Side-chain recognition between a minibinder and a DJ-1/PfpI family protein

The target was a DJ-1/PfpI family protein from an Alphaproteobacteria bacterium: MNPTPQIALLAASGVSEHEMTAIQRALAAAKLRAHVVSPENGLIHSWGDGTWGHCYPADAKLETSLGSDYDMLILPGGERHVQKLLKNPHTRRFVSAFFTTGKPLAVFAEGAEILKTNELSGDNALILSYEDADALMAAADQMIAHIAANAPAAMAQAA

The starting binder had 80 residues: SLEEKRKKFLELREIFRKKYGEEAYKYVQFPGEELPERGFRAILRLVENGEDEVLSEYADEPPFIAKRIFLREFKEYLKQ

The site combined strand residues of the target, including Leu43, His45, Trp52 and Cys55 to Pro57, with charged neighbours such as Arg33, Glu40, Asp59 and Arg80. All structures and binding effects here are computed estimates, which only experiment could confirm. Each design added mutations to the parent, meaning the best binder up to that point.

R38M with L46F was predicted to diminish binding sharply. Both sites lay in the binder's third helix, where Arg38 had formed a salt bridge with target Asp59 and Leu46 had rested against target Asn41 and Gly42. Methionine cannot form that bridge, and phenylalanine may have crowded the backbone, but no reliable pose emerged to test either idea. The starting binder remained the parent.

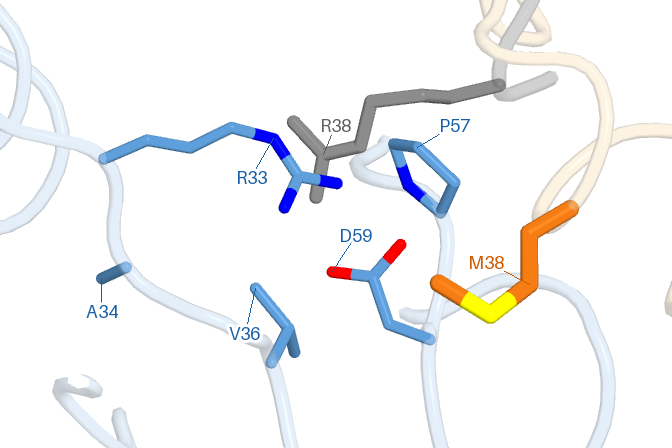
R38M overlaid on the parent's pose near target Arg33, Pro57 and Asp59, with the old side chain gray, the new one orange and target residues blue. Dashes in these pictures mark polar contacts in a single prediction; only those that persist from model to model count as bonds in the text.

The pair E34Q and L46Y underperformed in silico and was dropped. Glutamine removed the charge with which binder Glu34, also in the third helix, had paired with target Arg33, while tyrosine put another ring at position 46. Either change could have been responsible, and the pose was uncertain.

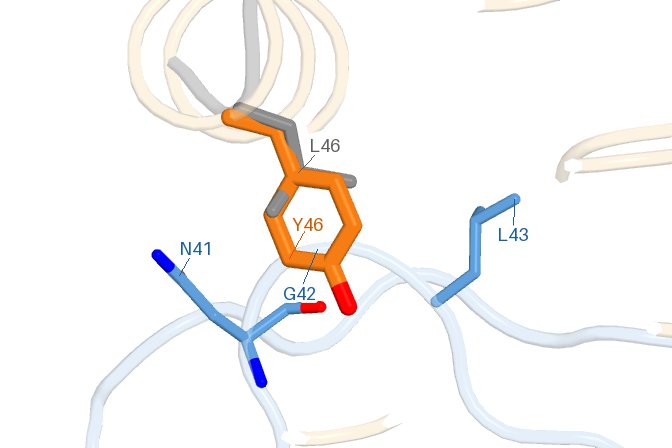
L46Y overlaid on the parent's pose beside target Asn41, Gly42 and Leu43.

Combining E34I with R38P gave a poorer predicted binder, which was set aside. Neither replacement could keep the salt bridges to target Arg33 and Asp59, and proline tends to disrupt a helix. Without a dependable pose, these explanations remained inferences.

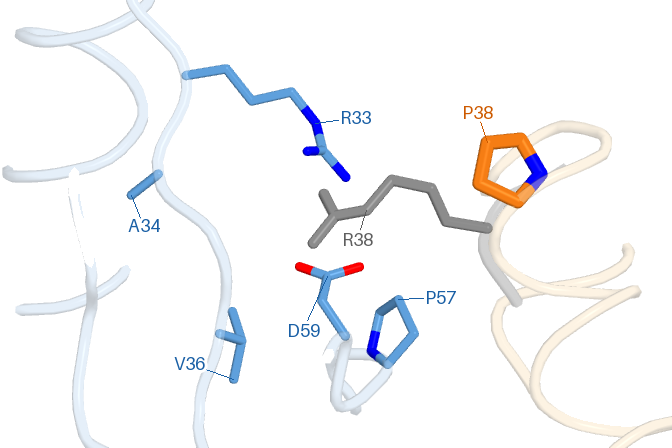
R38P with target Arg33, Ala34, Pro57 and Asp59.

K26E together with L55F was expected to reduce affinity greatly, leaving the parent unchanged. Lys26, in the binder's second helix, had lain against target Gly53, and its loop residue Leu55 against target Glu40. One mutation reversed a charge and the other added bulk, but the model could not place the binder well enough to distinguish their effects.

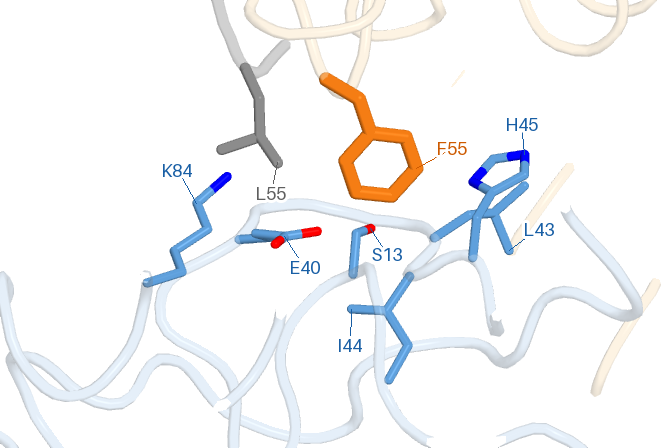
L55F with target Glu40, Leu43 and His45.

With F64D alone, the modelled interface deteriorated severely, and the mutation was discarded. Phe64, in the binder's fourth helix, had nestled against target His45 and Trp52. Although the new pose was unresolved, a short, charged aspartate probably could not replace a broad nonpolar ring between these aromatic neighbours.

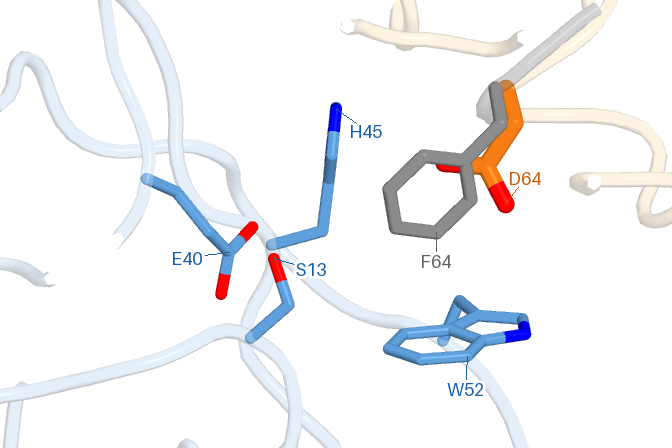
F64D overlaid on the parent's pose among target Ser13, Glu40, His45 and Trp52.

V28L with K67E outperformed the parent in silico and replaced it. In the binder's second helix, Val28 had grazed target Cys55, and the longer leucine also brushed target Leu43. In the fourth helix, Lys67 had hydrogen-bonded to the backbone of target Leu43; glutamate stayed against that residue but bonded to target His45 instead. Either change may have helped, despite the loss of binder Glu34's salt bridge and binder Lys26's contact.

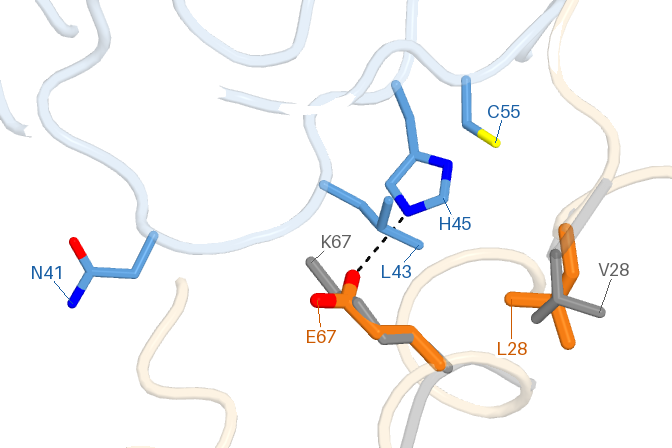
K67E and V28L with target Leu43, His45 and Cys55.

Adding R13M and L55K was predicted to boost binding greatly, and both were carried forward. Neither position 13, in the binder's first helix, nor loop position 55 held a steady target contact in the parent or in this model. Elsewhere, binder Glu34 regained its bridge to target Arg33, and binder Leu35 settled against target Tyr56 and Pro57. Contacts at the mutated sites did not explain the gain.

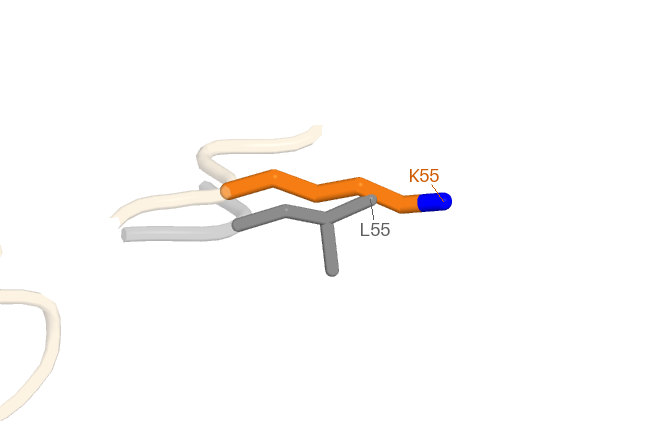
L55K, with no target residue close enough to be drawn.

A59P produced a poorer predicted binder and was not retained. This binder loop position made no lasting target contact as either residue. Proline may have restricted the loop unfavourably, but the contacts offered no explanation: binder Glu57 even gained packing against target Lys84, and binder Glu67 a hydrogen bond to the backbone of target Leu43.

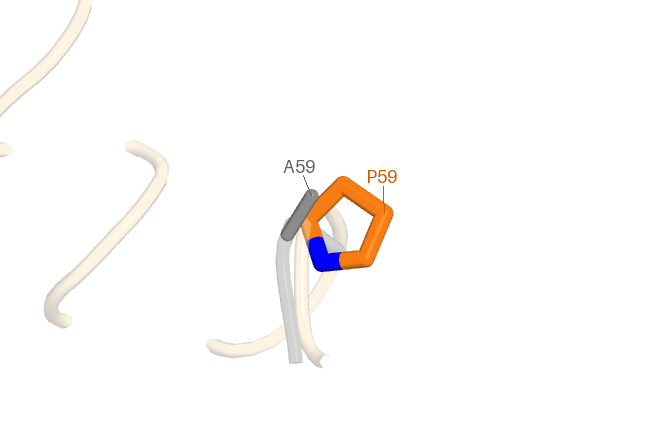
A59P, with no target residue within drawing range.

Y27T and Y58D together underperformed badly in silico, so the parent stood. Both binder tyrosines, one in the second helix and one in a loop, had leaned on target Trp52. Thr27 only skimmed it, while Asp58 left it and formed salt bridges with target Arg80 and Lys84. Binder Leu35 also lost its hold on target Tyr56 and Pro57. The new charge pairs apparently could not make up for the lost packing.

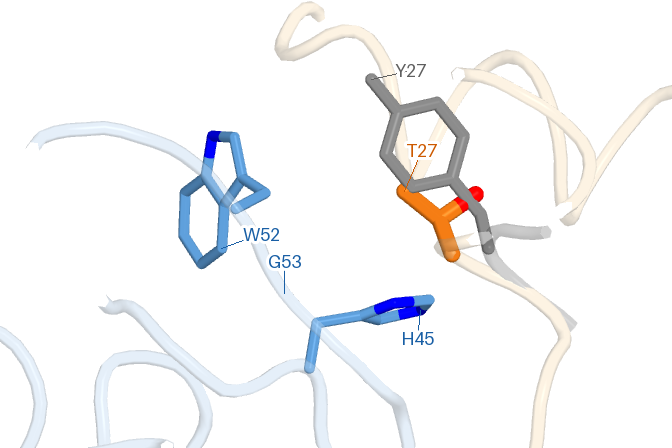
Y27T with target His45, Trp52 and Gly53.

P36L was expected to enhance affinity, and this design became the parent. Neither residue at this position in the binder's third helix touched the target consistently, but binder Leu35 gained contact with target Gln24, and binder Ala42 with target Gly42. Removing proline may have let the helix seat itself better, an indirect effect.

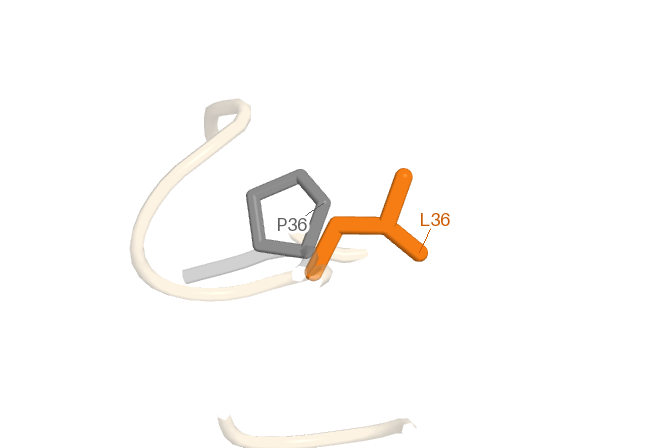
P36L, with no target residue near enough to show.

When R38L was paired with E51Q, the modelled interface deteriorated markedly, and neither was kept. Binder Leu38 preserved the packing against target Arg33 and Pro57, but lost arginine's bridge to target Asp59 and its hydrogen bond to the backbone of target Ala34. In a binder loop, Gln51 gave up a salt bridge with target Lys61, and binder Glu34 lost its own bridge too. These polar losses probably outweighed any relief of repulsion between binder Arg38 and target Arg33.

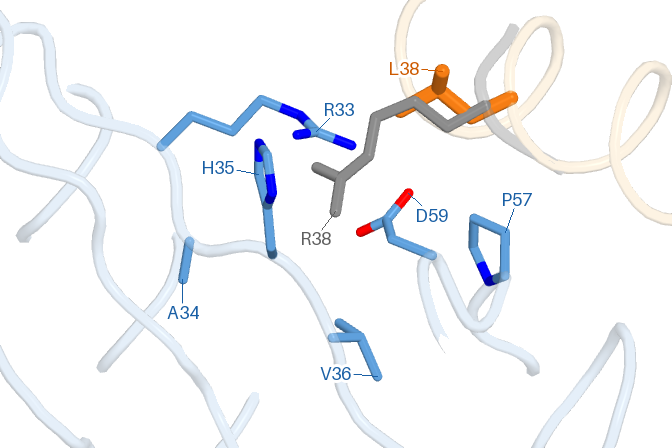
R38L with target Arg33, Ala34, Pro57 and Asp59.

N49K left predicted binding about the same and was not adopted. Neither side chain at this site in the binder's third helix engaged the target steadily. A salt bridge between binder Glu57 and target Lys84 disappeared with little apparent consequence.

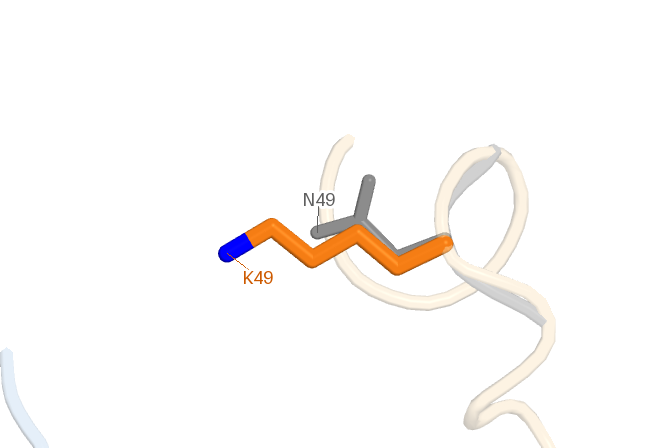
N49K, with no target residue close enough to appear.

The reversion L28V was predicted to diminish binding, so leucine stayed. Valine no longer reached target Leu43. Nearby, binder Gln29 lost its backbone hydrogen bond with target Cys55, while binder Phe30 and Pro31 lost contact with target Tyr56 and His54, respectively. This single mutation showed that the model preferred Leu28, perhaps because it held the following loop against the target strand.

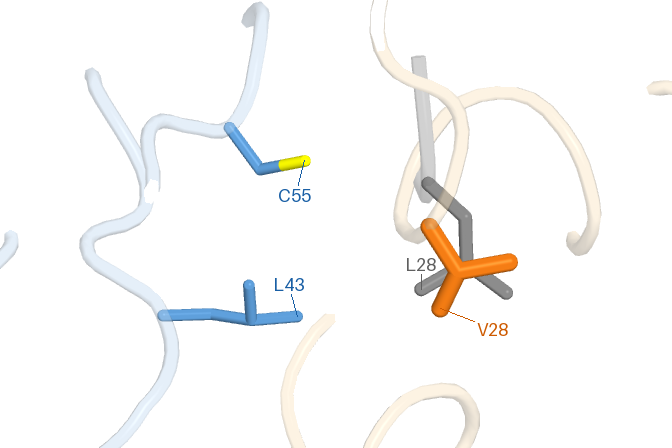
L28V with target Leu43 and Cys55.

I43V with P63Y was a far poorer predicted binder and was rejected. In the binder's third helix, valine retained isoleucine's contact with target Leu43. In the fourth, Pro63 had fitted against target His45 and Trp52, whereas tyrosine met only Trp52. Binder Glu61 also lost its bridge to target Arg80. The bulky ring may have displaced this region, although the smaller valine could have contributed.

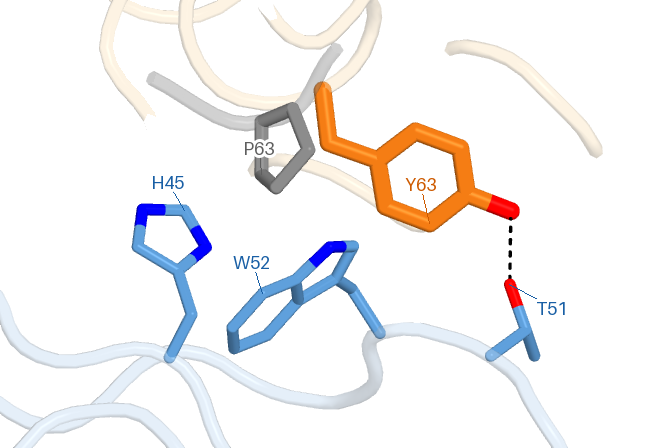
P63Y with target His45, Thr51 and Trp52.

With Y20H and E57Y, the modelled interface improved, and both entered the parent. Position 20, in the binder's first helix, had no steady target contact before or after. In the binder's loop, Tyr57 traded a salt bridge with target Lys84 for packing against it, plausibly along the lysine's hydrocarbon stem. Binder Tyr58 gained contact with target Ser13, and binder Glu67 bonded to the backbone of target Leu43. The mutations' separate contributions were unknown.

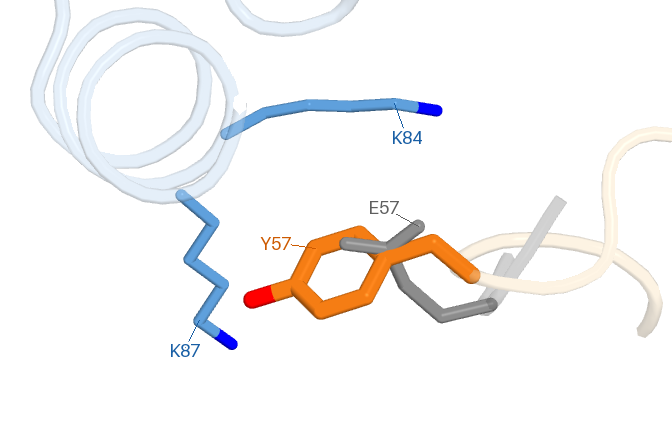
E57Y with target Lys84 and Lys87.

E67D was expected to reduce affinity, and glutamate was retained. The shorter aspartate kept the charge and the hydrogen bond to target His45, but lost the bond to the backbone of target Leu43. Binder Arg45 also lost its bond to the backbone of target Ala58. Reach, and not just charge, therefore seemed to matter here.

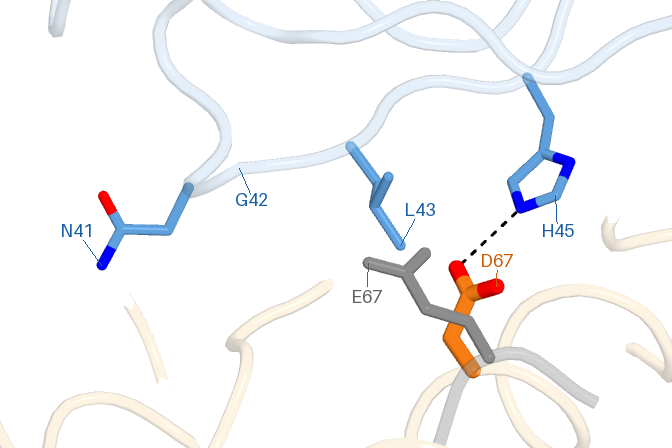
E67D with target Asn41, Gly42, Leu43 and His45.

R38Y combined with F64D underperformed by a wide margin in silico and was discarded. Binder Tyr38 lay against target Arg33 without arginine's links to target Ala34, Pro57 and Asp59. Binder Asp64 abandoned the packing against target Ser13, His45 and Trp52 and sat near the like charge of target Glu40. That likely repulsion fitted the earlier result for F64D alone, leaving the share of R38Y unclear.

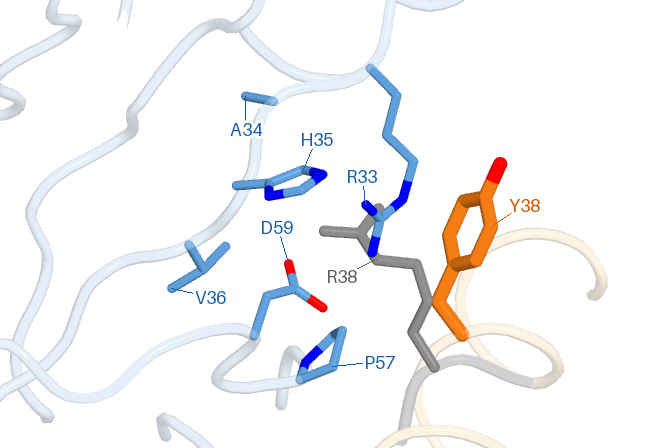
R38Y with target Arg33, Ala34, Pro57 and Asp59.

F30Y plus E67M was predicted to diminish binding steeply, and the parent was kept. In the binder's loop, Tyr30 stayed against target Cys55 and Tyr56 but exchanged contact with Leu43 for Pro57. Binder Met67 still touched target Leu43, yet lacked glutamate's hydrogen bonds, and binder Tyr27 lost contact with target Trp52. The missing bonds offered a plausible cause, though the added hydroxyl may also have mattered.

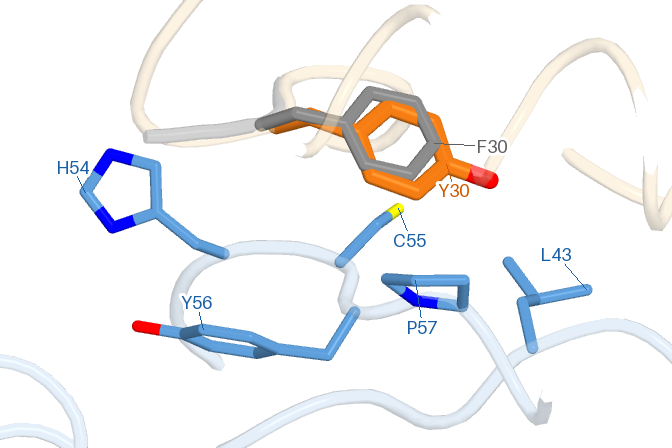
F30Y with target Leu43, Cys55, Tyr56 and Pro57.

The best design overall carried R13M, Y20H, V28L, P36L, L55K, E57Y and K67E: SLEEKRKKFLELMEIFRKKHGEEAYKYLQFPGEELLERGFRAILRLVENGEDEVKSYYADEPPFIAERIFLREFKEYLKQ

It was a far better predicted binder than the starting sequence, with a confidently modelled interface. In this model, binder Lys55 formed a salt bridge with target Glu40 and hydrogen bonds to the backbone of target Asn41 and Leu43, contacts not evident when it was introduced.

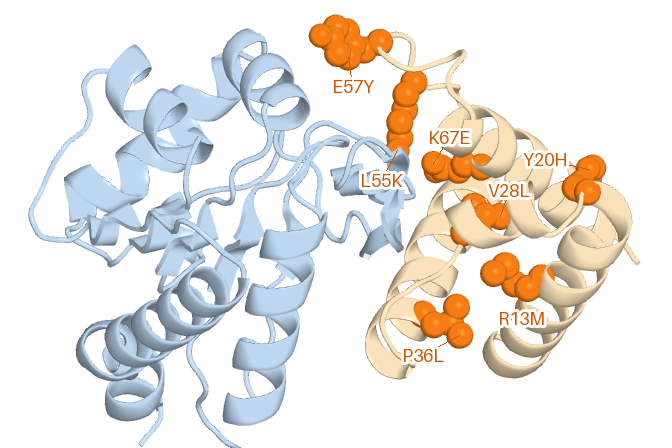
The final complex, with the target pale blue, the binder pale orange and side chains that differ from the start as orange spheres.

The predictions favor a binder that covers target His45 and Trp52 with rings: Tyr27, Tyr58, Phe64 and the compact Pro63. They also favor nonpolar binder residues Leu28, Phe30 and Leu35 along target Leu43 and Cys55 to Pro57. Around this core, the preferred polar partners on the binder were Glu67 for target His45 and Leu43, Arg38 for target Asp59, Glu34 for target Arg33, Glu61 for target Arg80 and Lys55 for target Glu40. Binder Tyr57 was accommodated against target Lys84, and leucine was preferred to proline at binder position 36.

The clearest changes to avoid, according to single mutations, were aspartate at binder position 64, shorter side chains at 28 and 67, and proline at 59. Paired mutations argued more tentatively against removing Arg38, Glu34 or the tyrosines on target Trp52, and against aromatic bulk at binder positions 46 and 63. Overall, the predictions favor preserving the aromatic core and surrounding it with polar side chains long enough to reach their partners.